# Reading an antibody interface with a YdhG-like protein

The target is a YdhG-like domain-containing protein from Nocardioides. Its binding site spans strands and neighbouring loops, mixing aromatic, small polar and positively charged side chains. The binder is an antibody Fv, made of a heavy (VH) and a light (VL) variable domain.

Target sequence: MPKFDSIDDYLASLPDDQRAVVEQIERRVLAVAPDATRVIRYDMPTWQVDGSSLVHAAAWKKHVSLYPVPAAGDADLDRDLAPYAGAKGTLKFSYAEVDYDLIERAVRRLARTRT

Starting Fv: VH: EVQLVESGGGLVQPGGSLRLSCAASGFTFKDYAMNWVRQAPGKGLEWVGEINDIDEDGTTHYAESVKGRFTISRDDSKNSLYLQMNSLKTEDTAVYYCAREVFADHYRPFAILGFDPWGQGTTVTVSS VL: DIVMTQTPLSLSVTPGQPASISCKSSQSLVNSYGFTGLNWVLQKPGQSPQRLIYEVSNRASGVPDRFSGSGSGTDFTLKISRVEAEDVGVYYCMQSGEGTTFGQGTKLEIK

Backbone model:
């Protein structure tokens, strides 16, 4: 049984400051993929292009995570993402450290390397 | 050596409560999602629930058959997993196993590669 | 919930002969990244369950190469090319794509 029916329901469940972070992340995702479909997968916001997932994001108590980490091969991006790469294919930002421009670069890499 | 050892099983009357423990060793417990699986006498395996690792705030998920009655918790400082069982029914009679979730690498998110290891199990009998 | 259906529920096999177990899911187990959350678990008599096959076809550590897994989407198969006495037990398929669900189990016995 899904915990949330939509991204809007998910956002409504968040404290105001965490909601604002996920809304900013969505804006950056839609800047890269304006036609992305907004769905819930794994109980978290998911943006899909052509029926496959581009990226997922979730707000946790102390950090926000994006899934997956983009494929390696862009040396500047790989270096800049390294401080935020966690286990299980995640990018993990404490709320004080969220870098929306870096997130947009990561999403653009995901879009270019989609399989 | 990676080990999981369950304890706390016993005989309890319907409507009663019981708390199971699972002691973990040989790995960094806080980094792993953990699961409870049960097996009624002569029956197959039934998933009970999971508790996620520290990076996902230890969020829990439960099988519908136990939701609202069972609570999974963990104490990462003690490398311990718990199952609090309330409002027990005779159909909760089973051997209860804890199991460690195996996760994929950075390039395959949400990939669960099965459970390894499993504990030896602890028996819960709910009977009048 | 995803329902996992195993066939047969019981097998009796002459030592040295092959065995095949089918597992079907009520919906596709392939996620958006192409990962298929299908695993096989073995429970030998009087023992705890143990990991046998993960991600459709990968053998867990220590599992002999006479065990193989295959399939895609909703239809999966576990094969034992030559059954040995130590292979007796109950085999479960397990999906991990949406929650966790087990098949009913297939009991393997030696004739």
């Amino acid at each position: 049984m899904p915990k949330f029916d939509s991204i809007d329901d998910y956002l409504a469940s968040l404290p105001d400051d965490q909601r604002a972070v996920v809304e900013q992340i969505e804006r950056r995702v839609l800047a890269v993929a304006p036609d992305a479909t907004r769905v819930i997968r794994y109980d978290m916001p998911t943006w899909q292009v052509d029926g496959s997932s581009l990226v997922h994001a979730a707000a946790w108590k102390k950090h926000v995570s994006l899934y997956p980490v983009p494929a390696a091969g862009d040396a500047d991006l790989d270096r800049d993402l390294a401080p935020y790469a966690g286990a299980k294919g995640t990018l993990k930002f404490s709320y004080a450290e969220v870098d929306y421009d870096l997130i947009e670069r990561a999403v653009r890499r995901l879009a270019r390397t989609r399989t | 050596e990676v080990q999981l050892v369950e304890s706390g099983g016993g005989l309890v009357q319907p409507g009663g409560s019981l708390r199971l423990s699972c002691a973990a060793s040989g790995f960094t417990f806080k980094d792993y999602a953990m699961n409870w699986v049960r097996q009624a006498p002569g029956k197959g395996l039934e998933w009970v629930g999971e508790i996620n690792d520290i990076d996902e705030d230890g969020t829990t998920h439960y099988a519908e058959s136990v939701k609202g009655r069972f609570t999974i918790s963990r104490d990462d400082s003690k490398n311990s997993l718990y199952l609090q069982m309330n409002s027990l029914k005779t159909e909760d009679t089973a051997v209860y196993y804890c199991a460690r979730e195996v996760f994929a690498d950075h390039y395959r998110p949400f990939a669960i590669l099965g459970f390894d290891p499993w504990g030896q199990g602890t028996t819960v009998t709910v009977s009048s | 919930d995803i329902v996992m259906t195993q066939t047969p529920l019981s097998l009796s096999v002459t030592p040295g002969q092959p065995a095949s177990i089918s597992c079907k899911s009520s919906q596709s187990l392939v996620n958006s990244y192409g990962f298929t959350g299908l695993n096989w678990v073995l429970q030998k008599p009087g023992q705890s369950p143990q990991r046998l096959i993960y991600e459709v076809s990968n053998r867990a550590s220590g599992v002999p190469d006479r065990f193989s897994g295959s399939g895609s989407g909703t239809d999966f198969t576990l094969k034992i090319s030559r059954v040995e006495a130590e292979d007796v037990g109950v085999y479960y398929c397990m999906q991990s794509g949406e929650g966790t669900t087990f098949g009913q189990g297939t009991k393997l016995e030696i004739k």

Every structure and binding effect described here is a computed prediction, and none has been measured. Residues are numbered sequentially along each chain, not by an antibody scheme. Each variant is built from and compared with the parent, the best design up to that point.

## The three loops: CDR-H2, CDR-H3 and CDR-L1

VH Asp57Tyr with VL Tyr33Phe is predicted to be strongly deleterious. In the parent, VH Asp57 of CDR-H2 rests against target Trp60 and Lys61 and hydrogen-bonds to that lysine's backbone. VL Tyr33 of CDR-L1 touches target Ser53, His56 and Pro68 and hydrogen-bonds to the histidine. The replacements remove a carboxylate and a hydroxyl, so either could be responsible. The variant has no reliable pose to inspect, and the parent stays.

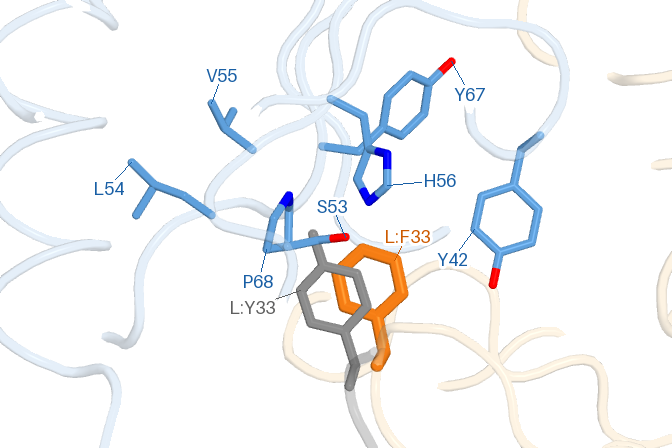
VL Tyr33Phe near target Ser53, His56 and Pro68, with the old side chain gray, the new one orange and target residues blue. Throughout, dashed lines are the polar contacts of just the one model drawn; a bond that most other predictions lack is treated as absent in the text.

With VH Ala104Asp and VH Phe110Gln, both in CDR-H3, the modelled interaction gets weaker. VH Phe110 nestles among target Tyr42, Met44, His56 and Tyr67, whereas glutamine keeps only Tyr42. Neighbouring VH Pro109 trades target Pro68 for Tyr42, and VH Asp104 merely grazes target Lys88, where alanine had no steady partner. A polar amide probably suits the largely aromatic patch poorly, although the two effects cannot be separated. Neither replacement is kept.

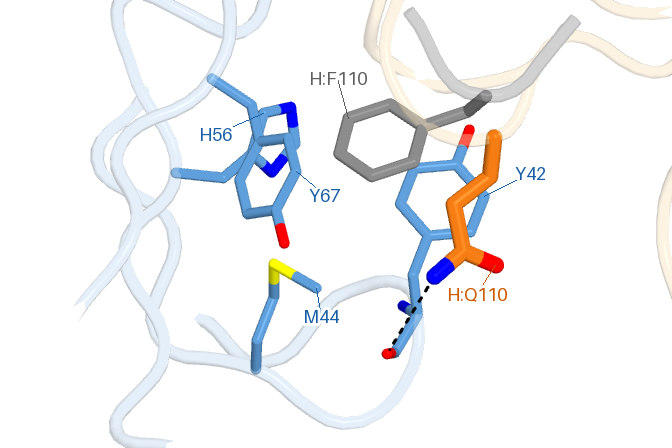
VH Phe110Gln among target Tyr42, Met44, His56 and Tyr67.

Combining VH Glu56Asn with VH His106Asp makes the modelled interaction much weaker. In the parent, VH Glu56 lies against target Trp60 and hydrogen-bonds to target Tyr67, while VH His106 touches target Gly89. Asparagine is shorter than glutamate and uncharged, and aspartate replaces a ring with a negative charge. The variant cannot be placed dependably, and this pair alone does not show which change matters. The parent stands.

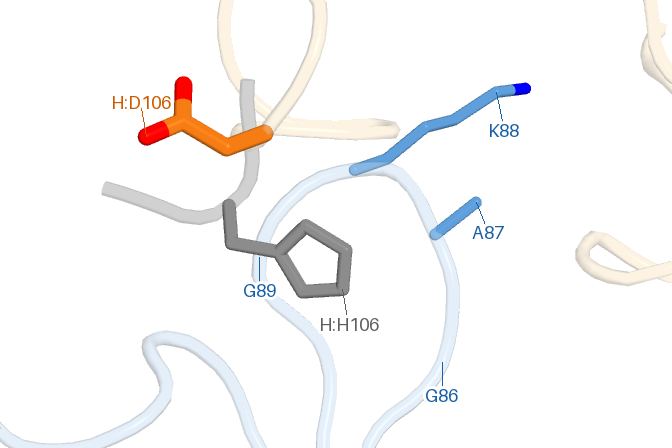
VH His106Asp near target Lys88 and Gly89, with the variant laid onto the parent's pose.

VH Phe110Leu is predicted to be about neutral. Leucine holds on to target Tyr42 and His56 but gives up Met44 and Tyr67. Elsewhere, VH Pro109 leaves target Pro68 and VL Asn31 loses its hydrogen bond to target Tyr42, while VH Asp31 and VH Asp55 gain salt bridges to target Lys88. A smaller hydrophobic side chain thus seems adequate, perhaps because the new charge pairs offset the lost packing. The parent keeps phenylalanine.

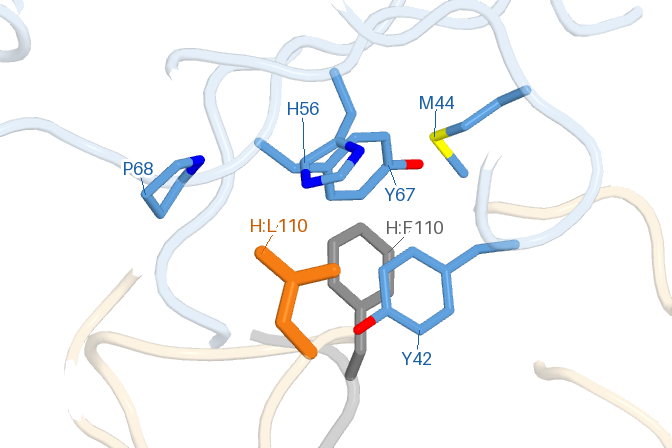
VH Phe110Leu with target Tyr42, Met44, His56, Tyr67 and Pro68.

## CDR-H2 and the target's lysines

When VH Glu56Asn accompanies VH Phe110Leu, the modelled interaction gets much weaker. No trustworthy pose emerges, and the pair is dropped. Because leucine alone is about neutral, suspicion falls on VH Asn56, which may be too short to preserve glutamate's hydrogen bond to target Tyr67. Leucine also gives up that tyrosine, so the two losses could compound.

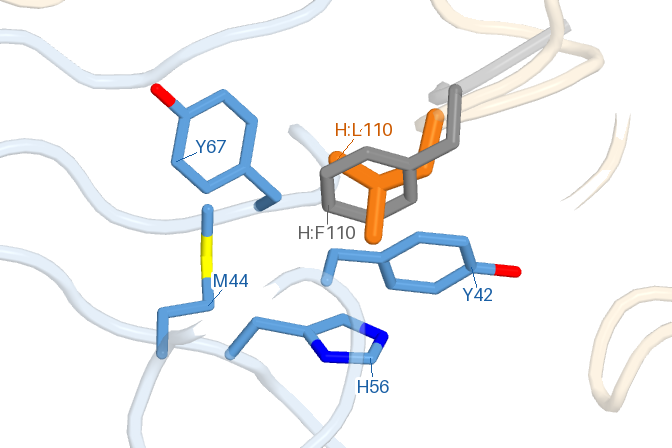
VH Phe110Leu in the paired variant, with target Tyr42, Met44, His56 and Tyr67.

The pair VH Asp55Ile and VH Asp57Gly is predicted to be highly deleterious. The parent's VH Asp55 forms a salt bridge with target Lys92 and a backbone hydrogen bond to target His63. Isoleucine cannot pair with a charge, and glycine removes the side chain that meets target Trp60 and Lys61 while probably loosening the loop. Either change might explain why the variant finds no convincing position, and neither is retained.

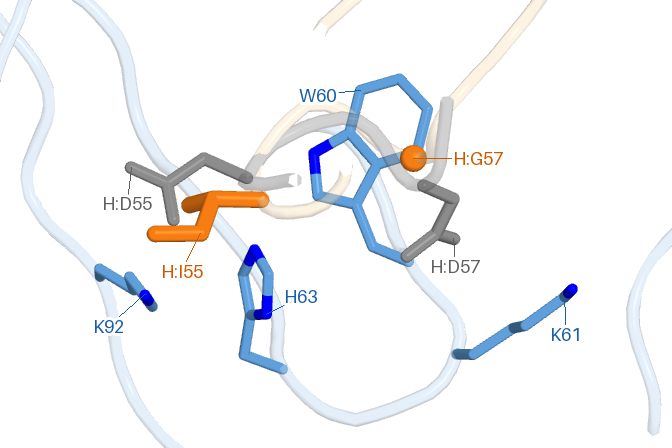
VH Asp55Ile and Asp57Gly laid onto the parent's pose, beside target Trp60, Lys61, His63 and Lys92.

VH Asp53Ile alone leaves the modelled interaction far weaker. The aspartate forms a salt bridge with target Lys88, and with isoleucine the complex cannot be modelled reliably. This single replacement suggests that the lysine needs an acidic partner here, though isoleucine's branched bulk could also disturb the loop. Aspartate stays.

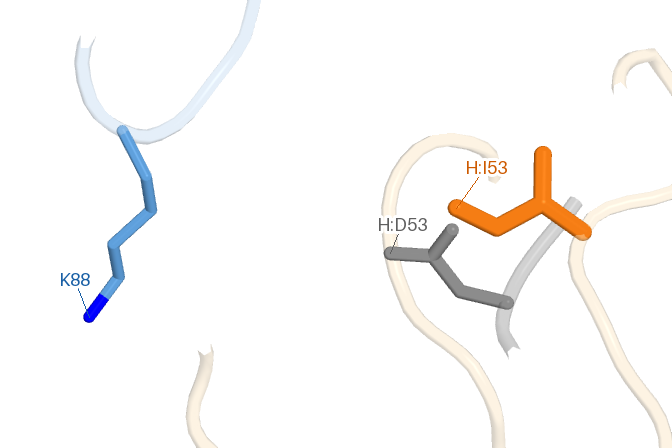
VH Asp53Ile beside target Lys88.

## CDR-L1 and the heavy-chain loops

VH Ile54Glu together with VL Ser32Thr is predicted to be beneficial, and this variant becomes the parent. Neither side chain at VH position 54 has a steady target contact. VL Thr32 keeps serine's hydrogen bond to target Ser53, without the accompanying packing in this model. The contacts do not explain the gain. Extra negative charge may suit a lysine-rich site, but neither replacement can take individual credit.

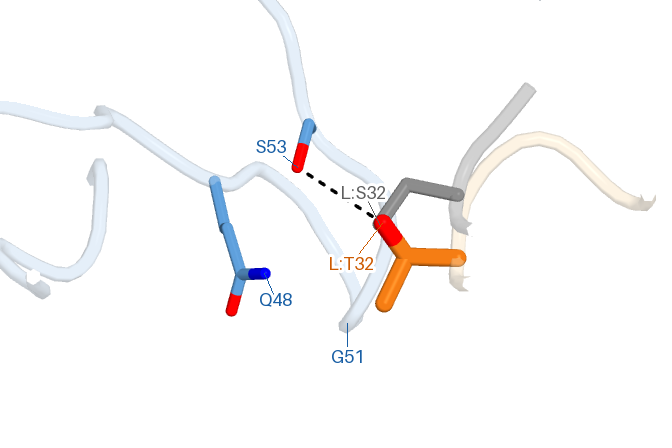
VL Ser32Thr with target Gln48, Gly51 and Ser53.

With VH His106Asp by itself, the modelled interaction gets stronger, and the replacement is carried forward. Histidine only brushes target Val69 and the stretch from Gly86 to Gly89. Aspartate makes no lasting contact, and neighbouring VH Tyr107 loses its hold on target Pro70, Ala71 and Ala72. Direct contacts again offer no explanation, though longer-range attraction to target lysines is possible. The result also points to VH Glu56Asn as the likelier problem in their earlier pairing, albeit on a different parent.

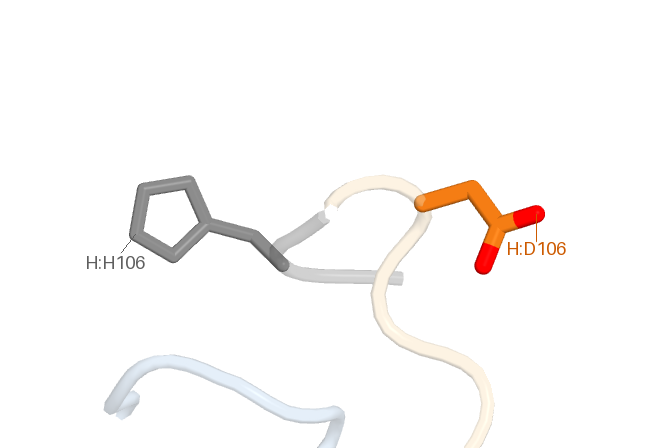
VH His106Asp, with the old binder laid onto the new pose and no target residue close enough to draw.

Introducing VH Asp53Arg and VL Tyr33Leu is predicted to be severely deleterious. Arginine touches target Ala87 and hydrogen-bonds to target Thr90 and the Lys88 backbone, but the salt bridge to that lysine is gone. Leucine only skims target Ser53, abandoning tyrosine's contacts with target His56 and Pro68. VH Asp31, VH Pro109 and VL Thr32 lose contacts too. The new hydrogen bonds apparently cannot make up for the reversed charge, the missing ring, or both, and the parent is unchanged.

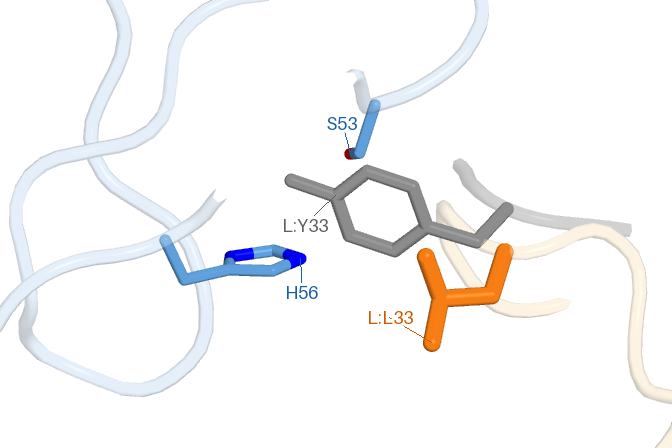
VL Tyr33Leu near target Ser53 and His56, with the old binder laid onto the new pose.

## Around target Trp60 and Lys61

VH Asp57Ser makes the modelled interaction much weaker and is not kept. Aspartate fits against target Trp60 and Lys61 and bonds to the latter's backbone, whereas the serine variant has no dependable pose. Being small and polar is evidently insufficient. Serine probably lacks the reach and charge that make a carboxylate a good partner for a backbone NH.

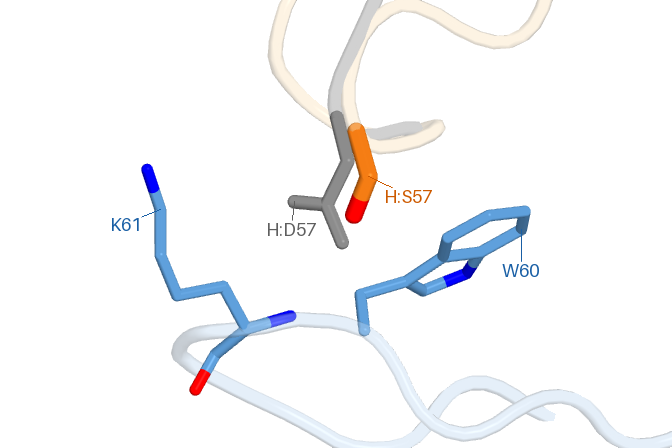
VH Asp57Ser laid onto the parent's pose, next to target Trp60 and Lys61.

For VH Glu56Asp plus VH Arg108Ser, the predicted effect is strongly deleterious. VH Asp56 still leans on target Trp60 but loses the hydrogen bond to target Tyr67. At VH position 108, glancing contact with target Lys88 and Gly89 shrinks to the lysine alone. As with asparagine, a shorter side chain at VH position 56 may fail to reach the tyrosine, even with the charge preserved. The lost arginine could also contribute, and both replacements are discarded.

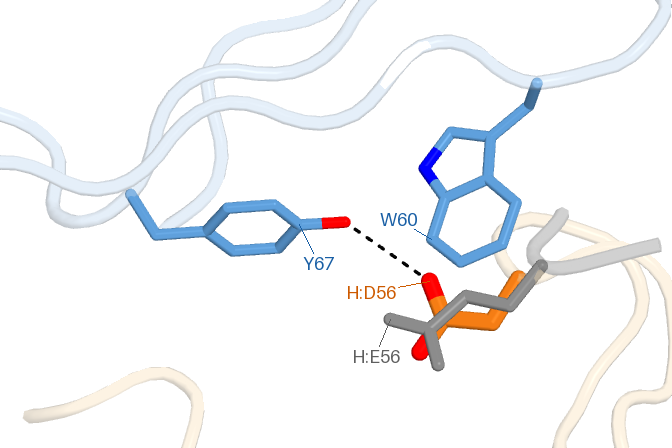
VH Glu56Asp with target Trp60 and Tyr67.

With VH Asp57Trp, the modelled interaction becomes far weaker. No reliable pose shows what replaces aspartate's contacts with target Trp60 and Lys61. Since small serine and bulky tryptophan both fare badly, the missing carboxylate is a more economical explanation than size, and it also fits the paired variants carrying tyrosine or glycine. The parent keeps aspartate.

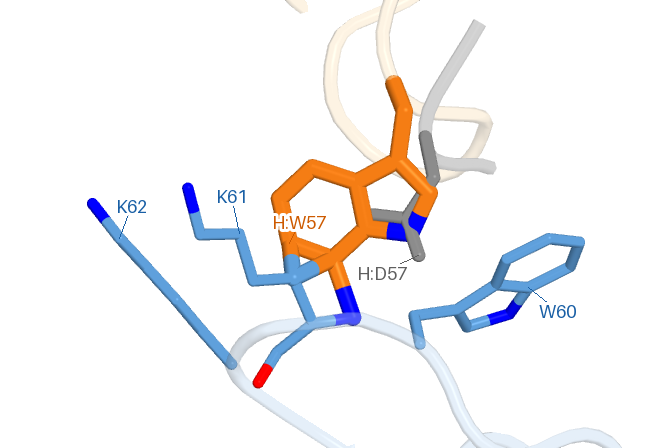
VH Asp57Trp beside target Trp60, Lys61 and Lys62.

## CDR-H3 and CDR-L1 across the strands and loops

VH Tyr107Arg with VL Thr32Glu is predicted to be beneficial, and both enter the parent. VH Tyr107 offers a backbone-to-backbone hydrogen bond with target Gly89, whereas arginine lies against target Val69 and hydrogen-bonds to the Pro70 backbone. VL Thr32 touches target Ser52 and Ser53 in the outgoing parent. Glutamate instead forms a salt bridge with target Arg41 and hydrogen-bonds to both the backbone and side chain of target Ser53. Both long, charged side chains find suitable partners, so either or both may supply the gain.

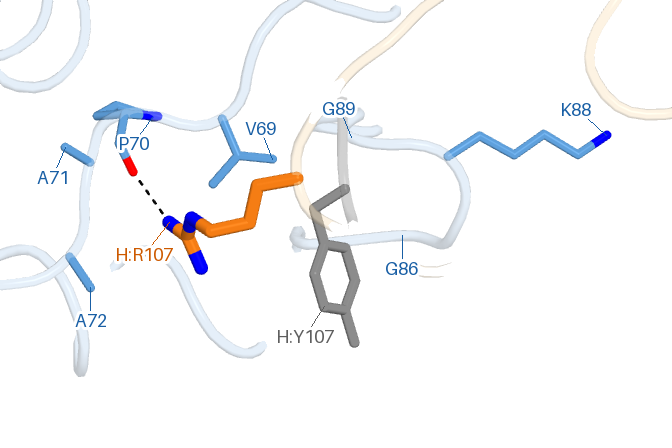
VH Tyr107Arg near target Val69, Pro70, Lys88 and Gly89.

VH Phe110Pro yields a much weaker modelled interaction and is set aside. Proline retains target Tyr67 and picks up Lys88, but loses Tyr42, Met44 and His56. The tolerated leucine keeps two of those three, so nonpolar character alone seems insufficient. Proline's short ring probably cannot reach across the patch, and its constrained backbone may reshape CDR-H3.

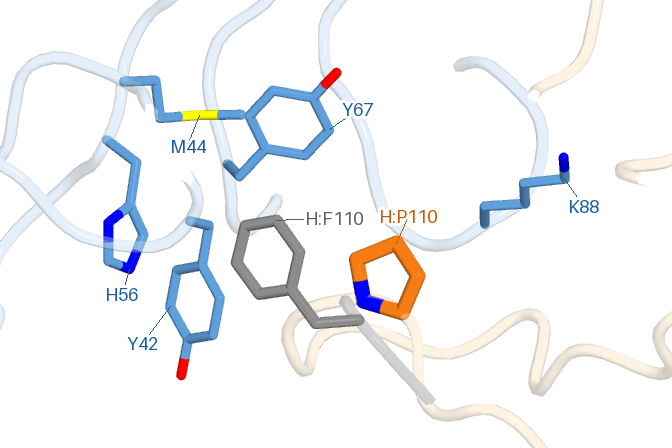
VH Phe110Pro with target Tyr42, Met44, His56, Tyr67 and Lys88.

## The whole interface

The best design overall carries VH Ile54Glu, VH His106Asp, VH Tyr107Arg and VL Ser32Glu, the last by way of threonine. Its interface is confidently predicted, and its modelled interaction is far stronger than that of the starting Fv.

Final Fv: VH: EVQLVESGGGLVQPGGSLRLSCAASGFTFKDYAMNWVRQAPGKGLEWVGEINDEDEDGTTHYAESVKGRFTISRDDSKNSLYLQMNSLKTEDTAVYYCAREVFADDRRPFAILGFDPWGQGTTVTVSS VL: DIVMTQTPLSLSVTPGQPASISCKSSQSLVNEYGFTGLNWVLQKPGQSPQRLIYEVSNRASGVPDRFSGSGSGTDFTLKISRVEAEDVGVYYCMQSGEGTTFGQGTKLEIK

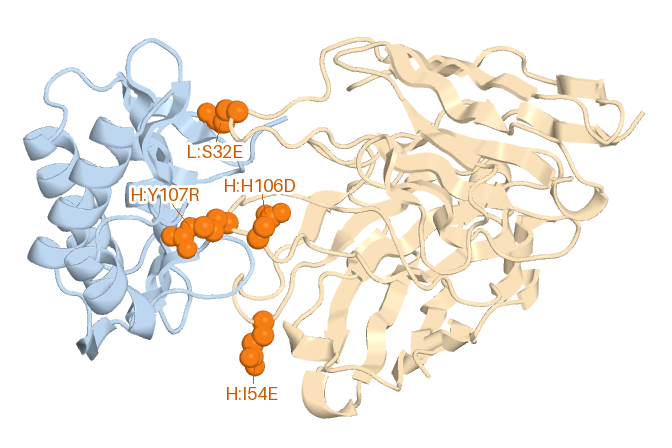
The final complex, with the target pale blue, the binder pale orange and side chains that differ from the start shown as orange spheres.

The predictions favor an acidic CDR-H2: VH Asp53 for target Lys88, VH Asp57 for the target Lys61 backbone and, judging only from paired replacements, VH Asp55 for target Lys92 and the full length of VH Glu56 for target Tyr67. VH position 110 needs a hydrophobic side chain that reaches target Tyr42 and His56, such as phenylalanine or leucine. Tyrosine at VL position 33 appears worth keeping beside target His56 and Pro68, although it is never varied alone.

Around these positions, the models favor aspartate at VH 106 and the combination of VH Arg107 near target Pro70 with VL Glu32 near target Arg41. VH Glu54 is compatible, but its own contribution is unresolved. The predictions argue against removing or reversing the contacting CDR-H2 charges, shortening VH Glu56, and placing proline, or probably glutamine, at VH position 110.